Fitting a nanobody to a DUF4426 protein

How does a binder grip a surface where charged and polar side chains on β-strands lie beside greasy ones on loops? It must cover the nonpolar patches without stranding charges or hydrogen-bonding groups away from water. The target that poses this problem is a DUF4426 domain-containing protein from Opitutae, and the binder is a nanobody. Nothing here is measured: every structure and outcome comes from a predictive model.

Target sequence: MLRRYSCLISTIMASITLIPLAAEEAISPTQITEQESWNGSVFRIEDTKTRVSIASVNLSVSDLKPEDGNLVGEYTIQVPLMQSKNDKGKIVLPLEFSMDELGAKGGTLRGQAISYKEGTTPNLIICEIIPKKNQRVLLDITTDDRTLSFKSRYSIVESSNDS

Starting nanobody: QVQLQESGGGLVQAGGSLRLSCAASGNIFNIPDMGWYRQAPGKEREFVAGISRDGKADYADSVKGRFTISRDNAKNTVYLQMNSLKPEDTAVYYCAVVRDDPDNPGRWYLYWGQGTQVTVSS

In silico complex, binder last:
């Protein structure tokens, strides 16, 4: 059984799984080049909130840093009046775009939100980056029982060159 | 723009009971979530209990089985029935409500009451 859900290939299984993409999906030269284009810059998402039927939810995301072919950081979910639903974990988004590509056209990153709670499975996170009109980002985090959809703004912040 | 009127605090002996009430009024469009936090001297404000418009409740572990939250949607009022009170329940109890933003779906604001003192003597 394939890992049923590598972020790029799983949608292919349903219709045109004729393509043997396994070799290209390992560590591709394209991902290495895209990480280098970031030159230490980070992807910053403004704190945001949403409301689902029974919960009012805050989302905070740490700066997402290029690391081993991914954008990596942490999330914090707070539900002020349903605190048993609070959560914290890691975000891993495969880095599929250079900074120039994101700045020009945006894109969609598909990855995982991985709770620090023991015994949980990773949740799908979809990050749609929209550079037009104020650099917007749409975040969907799909849990076992629902999808949390957030609208926020992003910035790409050049890291200090001190090392 | 939202006013919260808390009542029901006071002094009670350990093992006793109190019932807190909080009525929301003013410019209210929709109040989907209501609840209670508390703050003891020298401690951070902490969650006690919350309840959604459809009656789903959540409780801090320290109060489960002793406290019961309920709401009356017609009056926009939330209640906290506190039984088997202990000295460590002594705190200022704050009503909290969420109000939806009628102009921006998905946005909401958290409002706080001024607090009511609960003192549990040993």
């Amino acid at each position: 059984m394939l890992r049923r859900y590598s972020c790029l290939i799983s949608t292919i299984m349903a219709s045109i799984t004729l393509i043997p993409l396994a070799a290209e999906e390992a560590i591709s030269p394209t991902q290495i080049t895209e990480q280098e284009s970031w030159n230490g810059s980070v992807f910053r998402i403004e704190d945001t909130k949403t409301r689902v039927s029974i919960a009012s939810v805050n989302l905070s995301v740490s700066d997402l840093k290029p690391e081993d072919g991914n954008l990596v950081g942490e999330y914090t979910i707070q539900v002020p009046l349903m605190q048993s639903k609070n959560d914290k974990g890691k975000i891993v988004l495969p880095l599929e775009f250079s900074m120039d590509e994101l700045g020009a056209k945006g894109g969609t990153l598909r990855g995982q939100a991985i709770s620090y709670k023991e015994g949980t499975t990773p949740n799908l996170i979809i990050c749609e980056i929209i550079p037009k009109k104020n650099q917007r980002v749409l975040l969907d985090i799909t849990t076992d029982d629902r999808t949390l959809s957030f609208k926020s703004r992003y910035s790409i912040v050049e890291s200090s060159n001190d090392s | 723009q939202v006013q919260l009127q808390e009542s029901g605090g006071g002094l009670v002996q350990a093992g006793g009971s109190l019932r807190l009430s909080c009525a929301a009024s003013g410019n209210i469009f929709n109040i989907p979530d209501m609840g209670w936090y508390r703050q003891a001297p020298g401690k951070e404000r902490e969650f006690v209990a919350g309840i959604s418009r459809d009656g789903k409740a959540d409780y801090a572990d320290s109060v489960k089985g002793r406290f019961t939250i309920s709401r009356d949607n017609a009056k926009n009022t939330v209640y906290l029935q506190m039984n088997s009170l202990k000295p460590e329940d002594t705190a200022v109890y704050y009503c909290a409500v969420v109000r939806d933003d009628p102009d921006n779906p998905g946005r909401w604001y958290l409002y706080w009451g001024q607090g009511t003192q609960v003192t549990v003597s040993s």

Residues are numbered sequentially along each chain, not by an antibody scheme. Each round edits the incumbent, the best design so far, and is compared with it.

1. What happens to binding when the nanobody carries R53I and R107L? It is predicted to improve. Neither arginine holds a steady contact. In CDR3, the new L107 lies against target D47 and N58, while I53 in CDR2 only grazes target R51. Binder D100 loses its salt bridge to R51, but binder S52 now meets target I54. Leucine's added packing may help, as may shedding positive charge near target K49 and R51. Both edits carry forward.

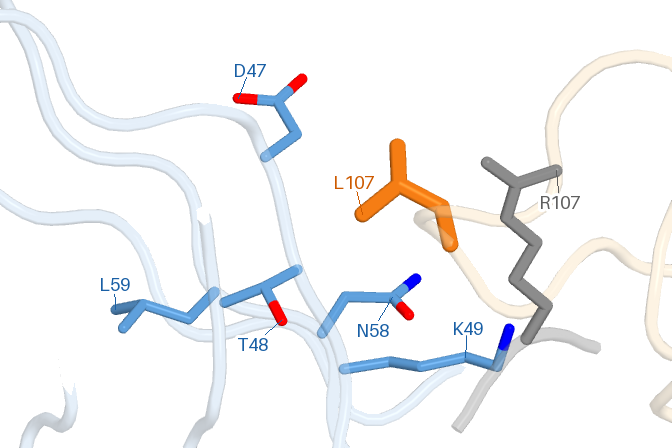
R107L near target D47 and N58, with the old side chain gray, the new one orange and target residues blue. Throughout, dashed lines are the polar contacts of just the one model drawn; some don't hold up in repeat predictions, and the text doesn't count them.

2. Do K56Y and G106N give the target a stronger partner than the incumbent? Yes, a stronger one is predicted. In CDR2, lysine touches target I54, whereas tyrosine reaches both I54 and M82, plausibly because a broad ring suits these greasy side chains. Binder position 106 keeps its backbone hydrogen bond to target K49. Both edits stay, with their separate contributions unknown.

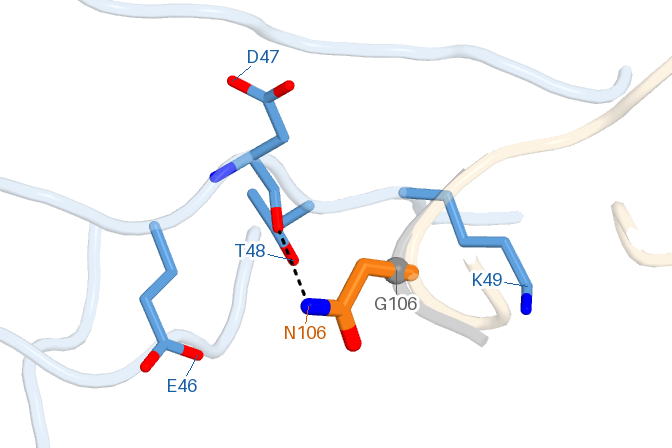
G106N beside target D47, T48 and K49.

3. After G35K and W108Y, how well does this nanobody bind? Probably far less well than before, and no reliable pose emerges. Binder G35 in CDR1 just brushes target L81, so lysine may force bulk and charge against a leucine. Binder W108 in CDR3 spreads across target K49, R51 and S56 through N58, and tyrosine offers less surface. This round cannot separate the two edits.

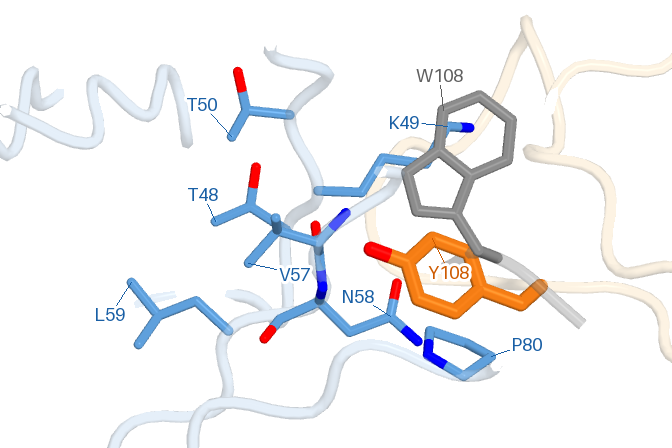
W108Y laid onto the incumbent's pose, near target K49, T50 and N58.

4. Keep or cut P105S with L110S, both in CDR3? Cut; predicted binding worsens sharply. Serine at 105 preserves the backbone hydrogen bond to target K49. Binder L110, however, rests on target P80 and L81, and its replacement scarcely reaches P80. Lost hydrophobic cover is a likely cause, though removing proline may also loosen the loop.

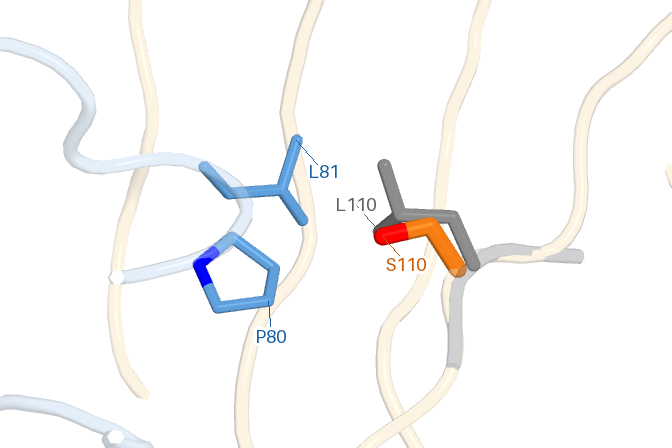
L110S beside target P80 and L81.

5. What do G35K and L107F do to binding? It is predicted to deteriorate greatly, with no dependable placement on the target. Phenylalanine may fit poorly where binder L107 meets target D47 and N58. But G35K has now accompanied two different edits with the same result, which points suspicion at a lysine beside target L81.

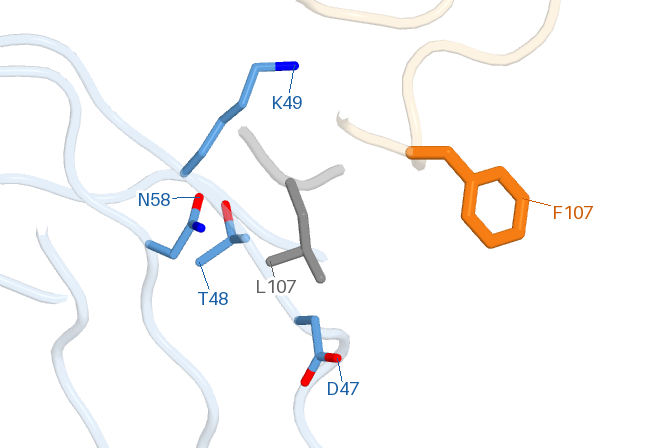
L107F laid onto the incumbent's pose, near target D47 and N58.

6. Does the target gain a stronger partner from D33E, D100T, L107I and L110T? No, the model gives a much weaker one, in a shifted pose. In CDR1, the longer E33 loses aspartate's salt bridge to target R51 and hydrogen bonds to S56, settling by I54, A55 and L81. Binder T100 gives up a salt bridge that the incumbent makes to target K49. Binder I107 moves to target D145, and T110 leaves P80 and L81 for S53. With so many anchors altered, no single edit can be blamed.

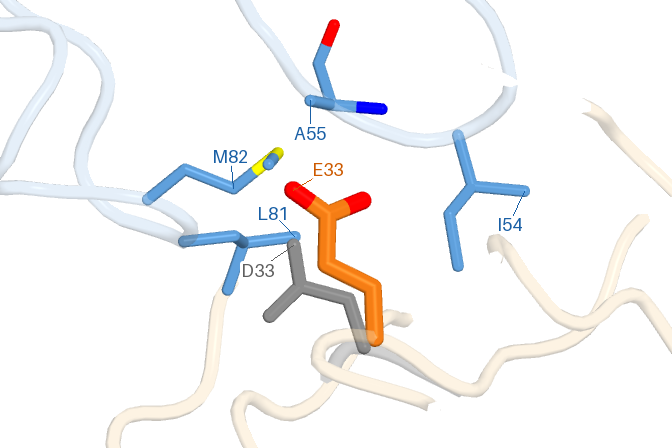
D33E near target I54, A55 and L81, with the old binder laid onto the new pose.

7. With P32R, G50R, D58G and L110Q in place, how well does the nanobody bind? Probably much less well, and its position is uncertain. Binder P32 lies against target R51, while G50 in CDR2 lightly touches target L81 and M82, where arginine may not fit. Glycine at binder 58 removes a side chain from the contact with target M82, Q83 and S84, and glutamine at 110 offers P80 and L81 a polar neighbor.

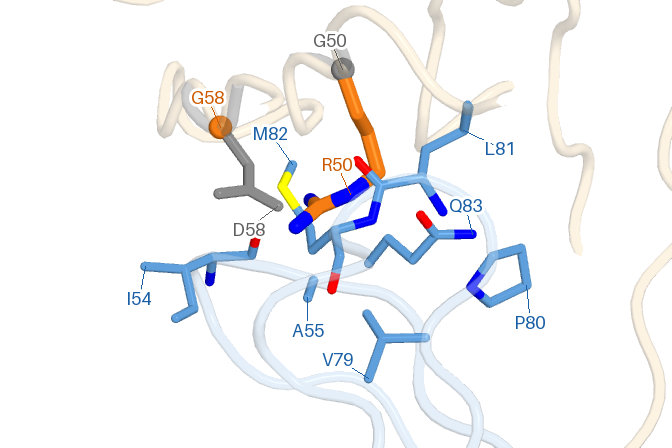
D58G and G50R laid onto the incumbent's pose, near target L81, M82 and Q83.

8. What is the call on G35L with A96S: keep, cut or indifferent? Cut; expected binding falls steeply, and no pose is trustworthy. Binder G35 and A96 both skim target L81. Leucine is uncharged yet fares like lysine at 35, suggesting that size matters there, although the added hydroxyl at 96 could also contribute.

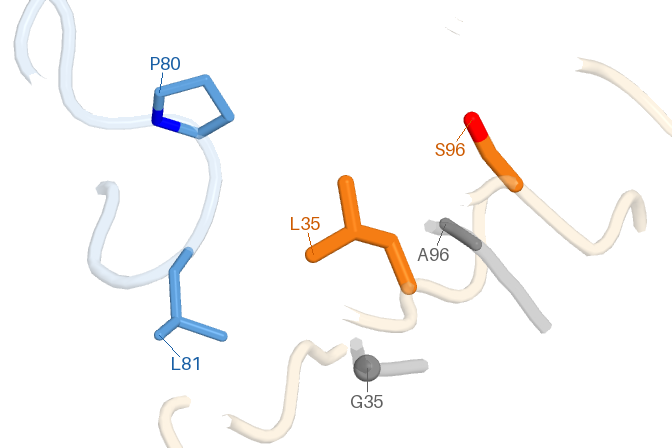
G35L and A96S near target P80 and L81.

9. How does binding respond to G50K and P105K? It probably deteriorates severely, leaving no credible pose. The incumbent's P105 bonds to target K49 through its backbone, so lysine would bring like charges close. At binder 50, another long, charged chain replaces glycine next to the nonpolar target L81 and M82.

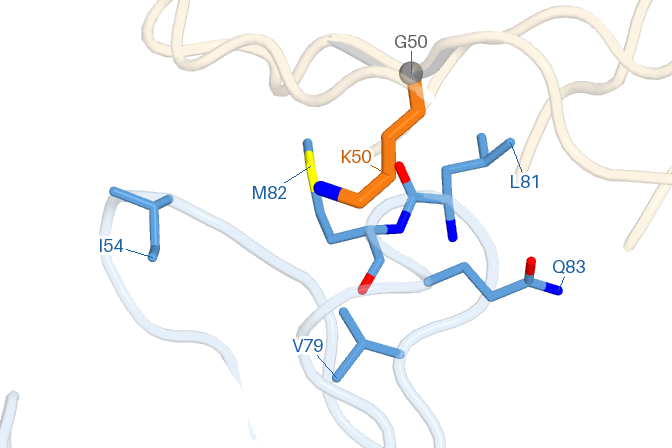
G50K laid onto the incumbent's pose, near target L81, M82 and Q83.

10. Would G50R and L107K make a stronger partner for the target? No, a far weaker one is predicted, without a settled pose. Lysine at binder 107 could in principle pair with target D47, but it replaces leucine's packing and sits near target K49. Arginine at binder 50 may again crowd target L81 and M82.

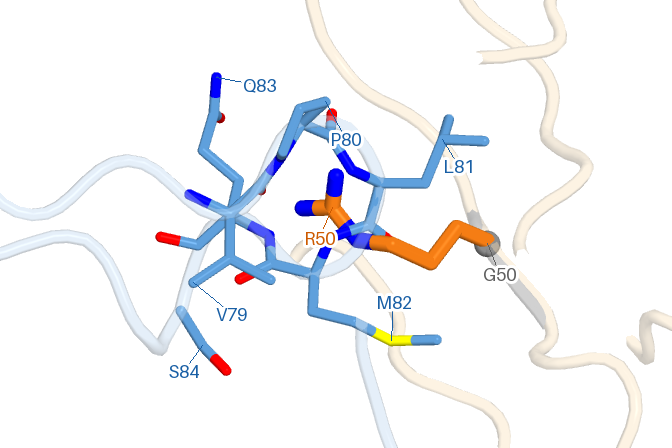
G50R laid onto the incumbent's pose, near target P80, L81 and M82.

11. After I28T, P32R, D58N and W108Y, how well does it bind? Probably better than before. Binder 28 has no steady contact either way. Binder Y108 still covers target K49, R51 and S56 and keeps its backbone bond to target N58. The binder's own N58 stays on target M82 but loses the hydrogen bonds to Q83 and S84. Binder R32 rests on target R51 despite their like charges, and binder D33 loses its salt bridge there. Framework Y37 shifts its hydrogen bond from target P80 to L81, and framework F47 moves from Q83 to M82. These contacts do not readily explain the gain. All four edits carry forward, and their tolerance here suggests that W108Y and P32R are not the main trouble in rounds 3 and 7.

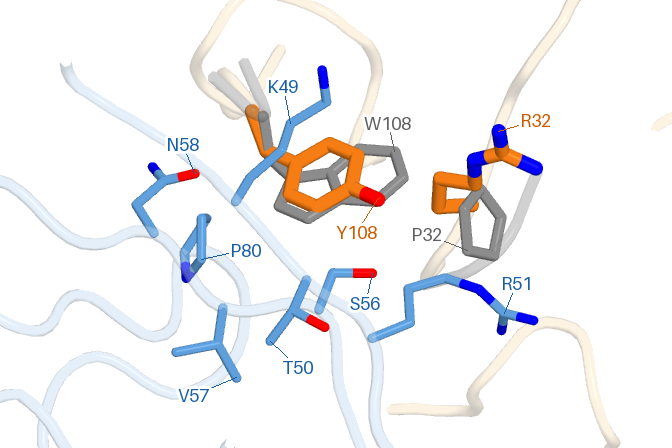
W108Y and P32R near target K49, R51, S56 and N58.

12. Should G35E and N106A be kept or cut? Cut; modelled binding is far worse, with no convincing pose. The incumbent's N106 touches target D47 and hydrogen-bonds to its backbone, which an alanine side chain cannot do. At binder 35, positive, neutral and negative replacements have all accompanied large drops, consistent with too little room beside target L81.

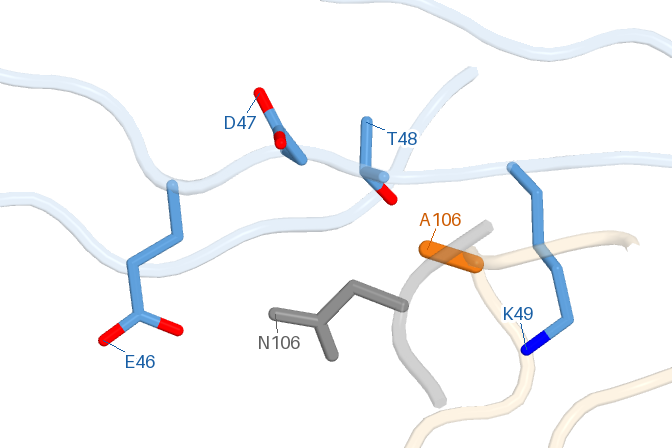
N106A laid onto the incumbent's pose, near target D47 and K49.

13. What becomes of binding with G50D, N104G, N106D and L107E? It is predicted to decline drastically, and the nanobody sits differently. Binder D50 hydrogen-bonds to target L81 and Q83, but G104 loses asparagine's bond to target D47. Binder D106 and E107 leave D47 too, meeting target C7 and R4 respectively. Two acids may be repelled by D47, and E107's new salt bridge evidently does not compensate for the losses.

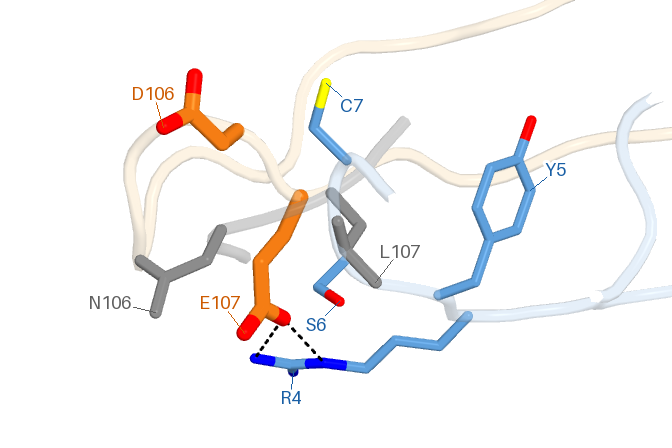
N106D and L107E near target R4, S6 and C7, with the old binder laid onto the new pose.

14. Is the nanobody a stronger partner with R32W, D33T, I51M and D54L? No, it is computed to be much weaker, and cannot be placed with confidence. Leucine removes the salt bridge from binder D54 in CDR2 to target R51, and threonine may miss D33's hydrogen bonds to target S56. Tryptophan adds bulk by R51, while binder I51 only skirts target L81. Losing both acids is a plausible cause.

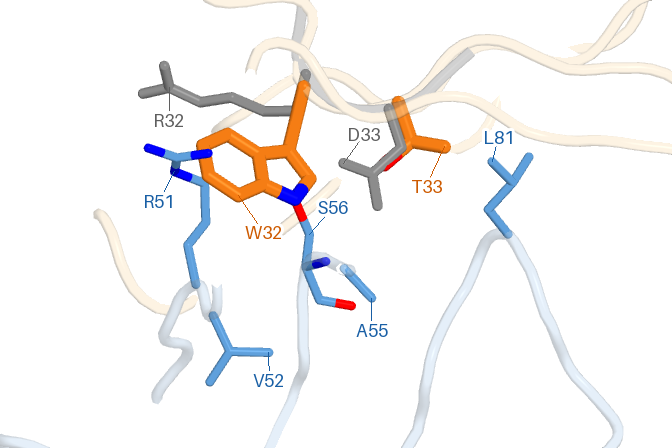
D33T and R32W laid onto the incumbent's pose, near target R51, S56 and L81.

15. How well does it bind after L107I and Y108H? Probably far less well, with no pose to rely on. Isoleucine branches nearer the backbone and may not reproduce leucine's fit against target D47 and N58. Histidine is smaller and more polar than tyrosine or tryptophan, so it may cover target K49 and R51 poorly.

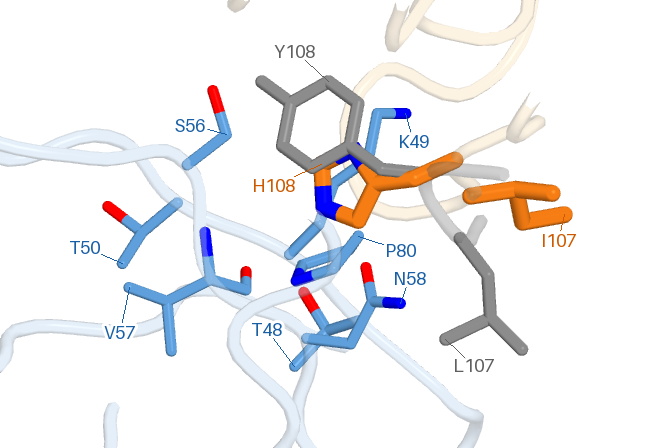
Y108H and L107I laid onto the incumbent's pose, near target K49, S56 and N58.

The best design comes from round 11 and carries I28T, P32R, R53I, K56Y, D58N, G106N, R107L and W108Y. It is predicted to bind far better than the start, with a confidently modelled interface.

Final nanobody: QVQLQESGGGLVQAGGSLRLSCAASGNTFNIRDMGWYRQAPGKEREFVAGISIDGYANYADSVKGRFTISRDNAKNTVYLQMNSLKPEDTAVYYCAVVRDDPDNPNLYYLYWGQGTQVTVSS

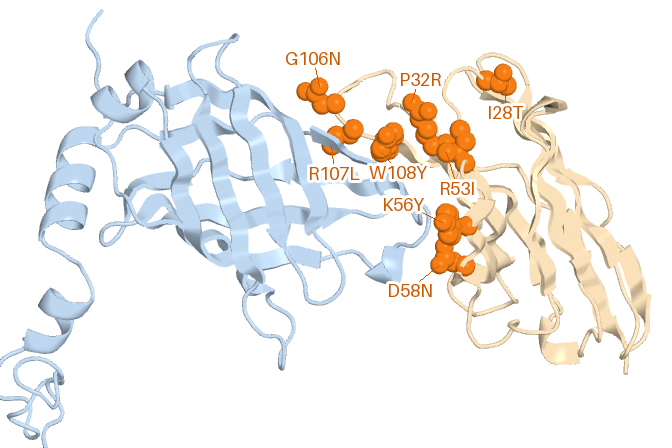
The final complex, with the target pale blue, the binder pale orange and side chains that differ from the start as orange spheres.

What does this target want? Along its strands, the predictions favor a large aromatic at binder 108, leucine at 107, and asparagines at 104 and 106 to meet target D47, with backbone hydrogen bonds to target K49 and N58. They favor aspartates at binder 33, 54 and 100, facing target S56, R51 and K49 respectively. At the target's greasy loops, they favor binder Y56 on I54, and binder Y37, F47, V98 and L110 around P80 to M82.

The predictions disfavor replacing the glycines at binder 35 and 50, making 110 polar, or bringing acids toward target D47. Because edits always come in groups, each preference is an inference, best supported where several replacements point the same way, as at 35, 50, 107 and 110.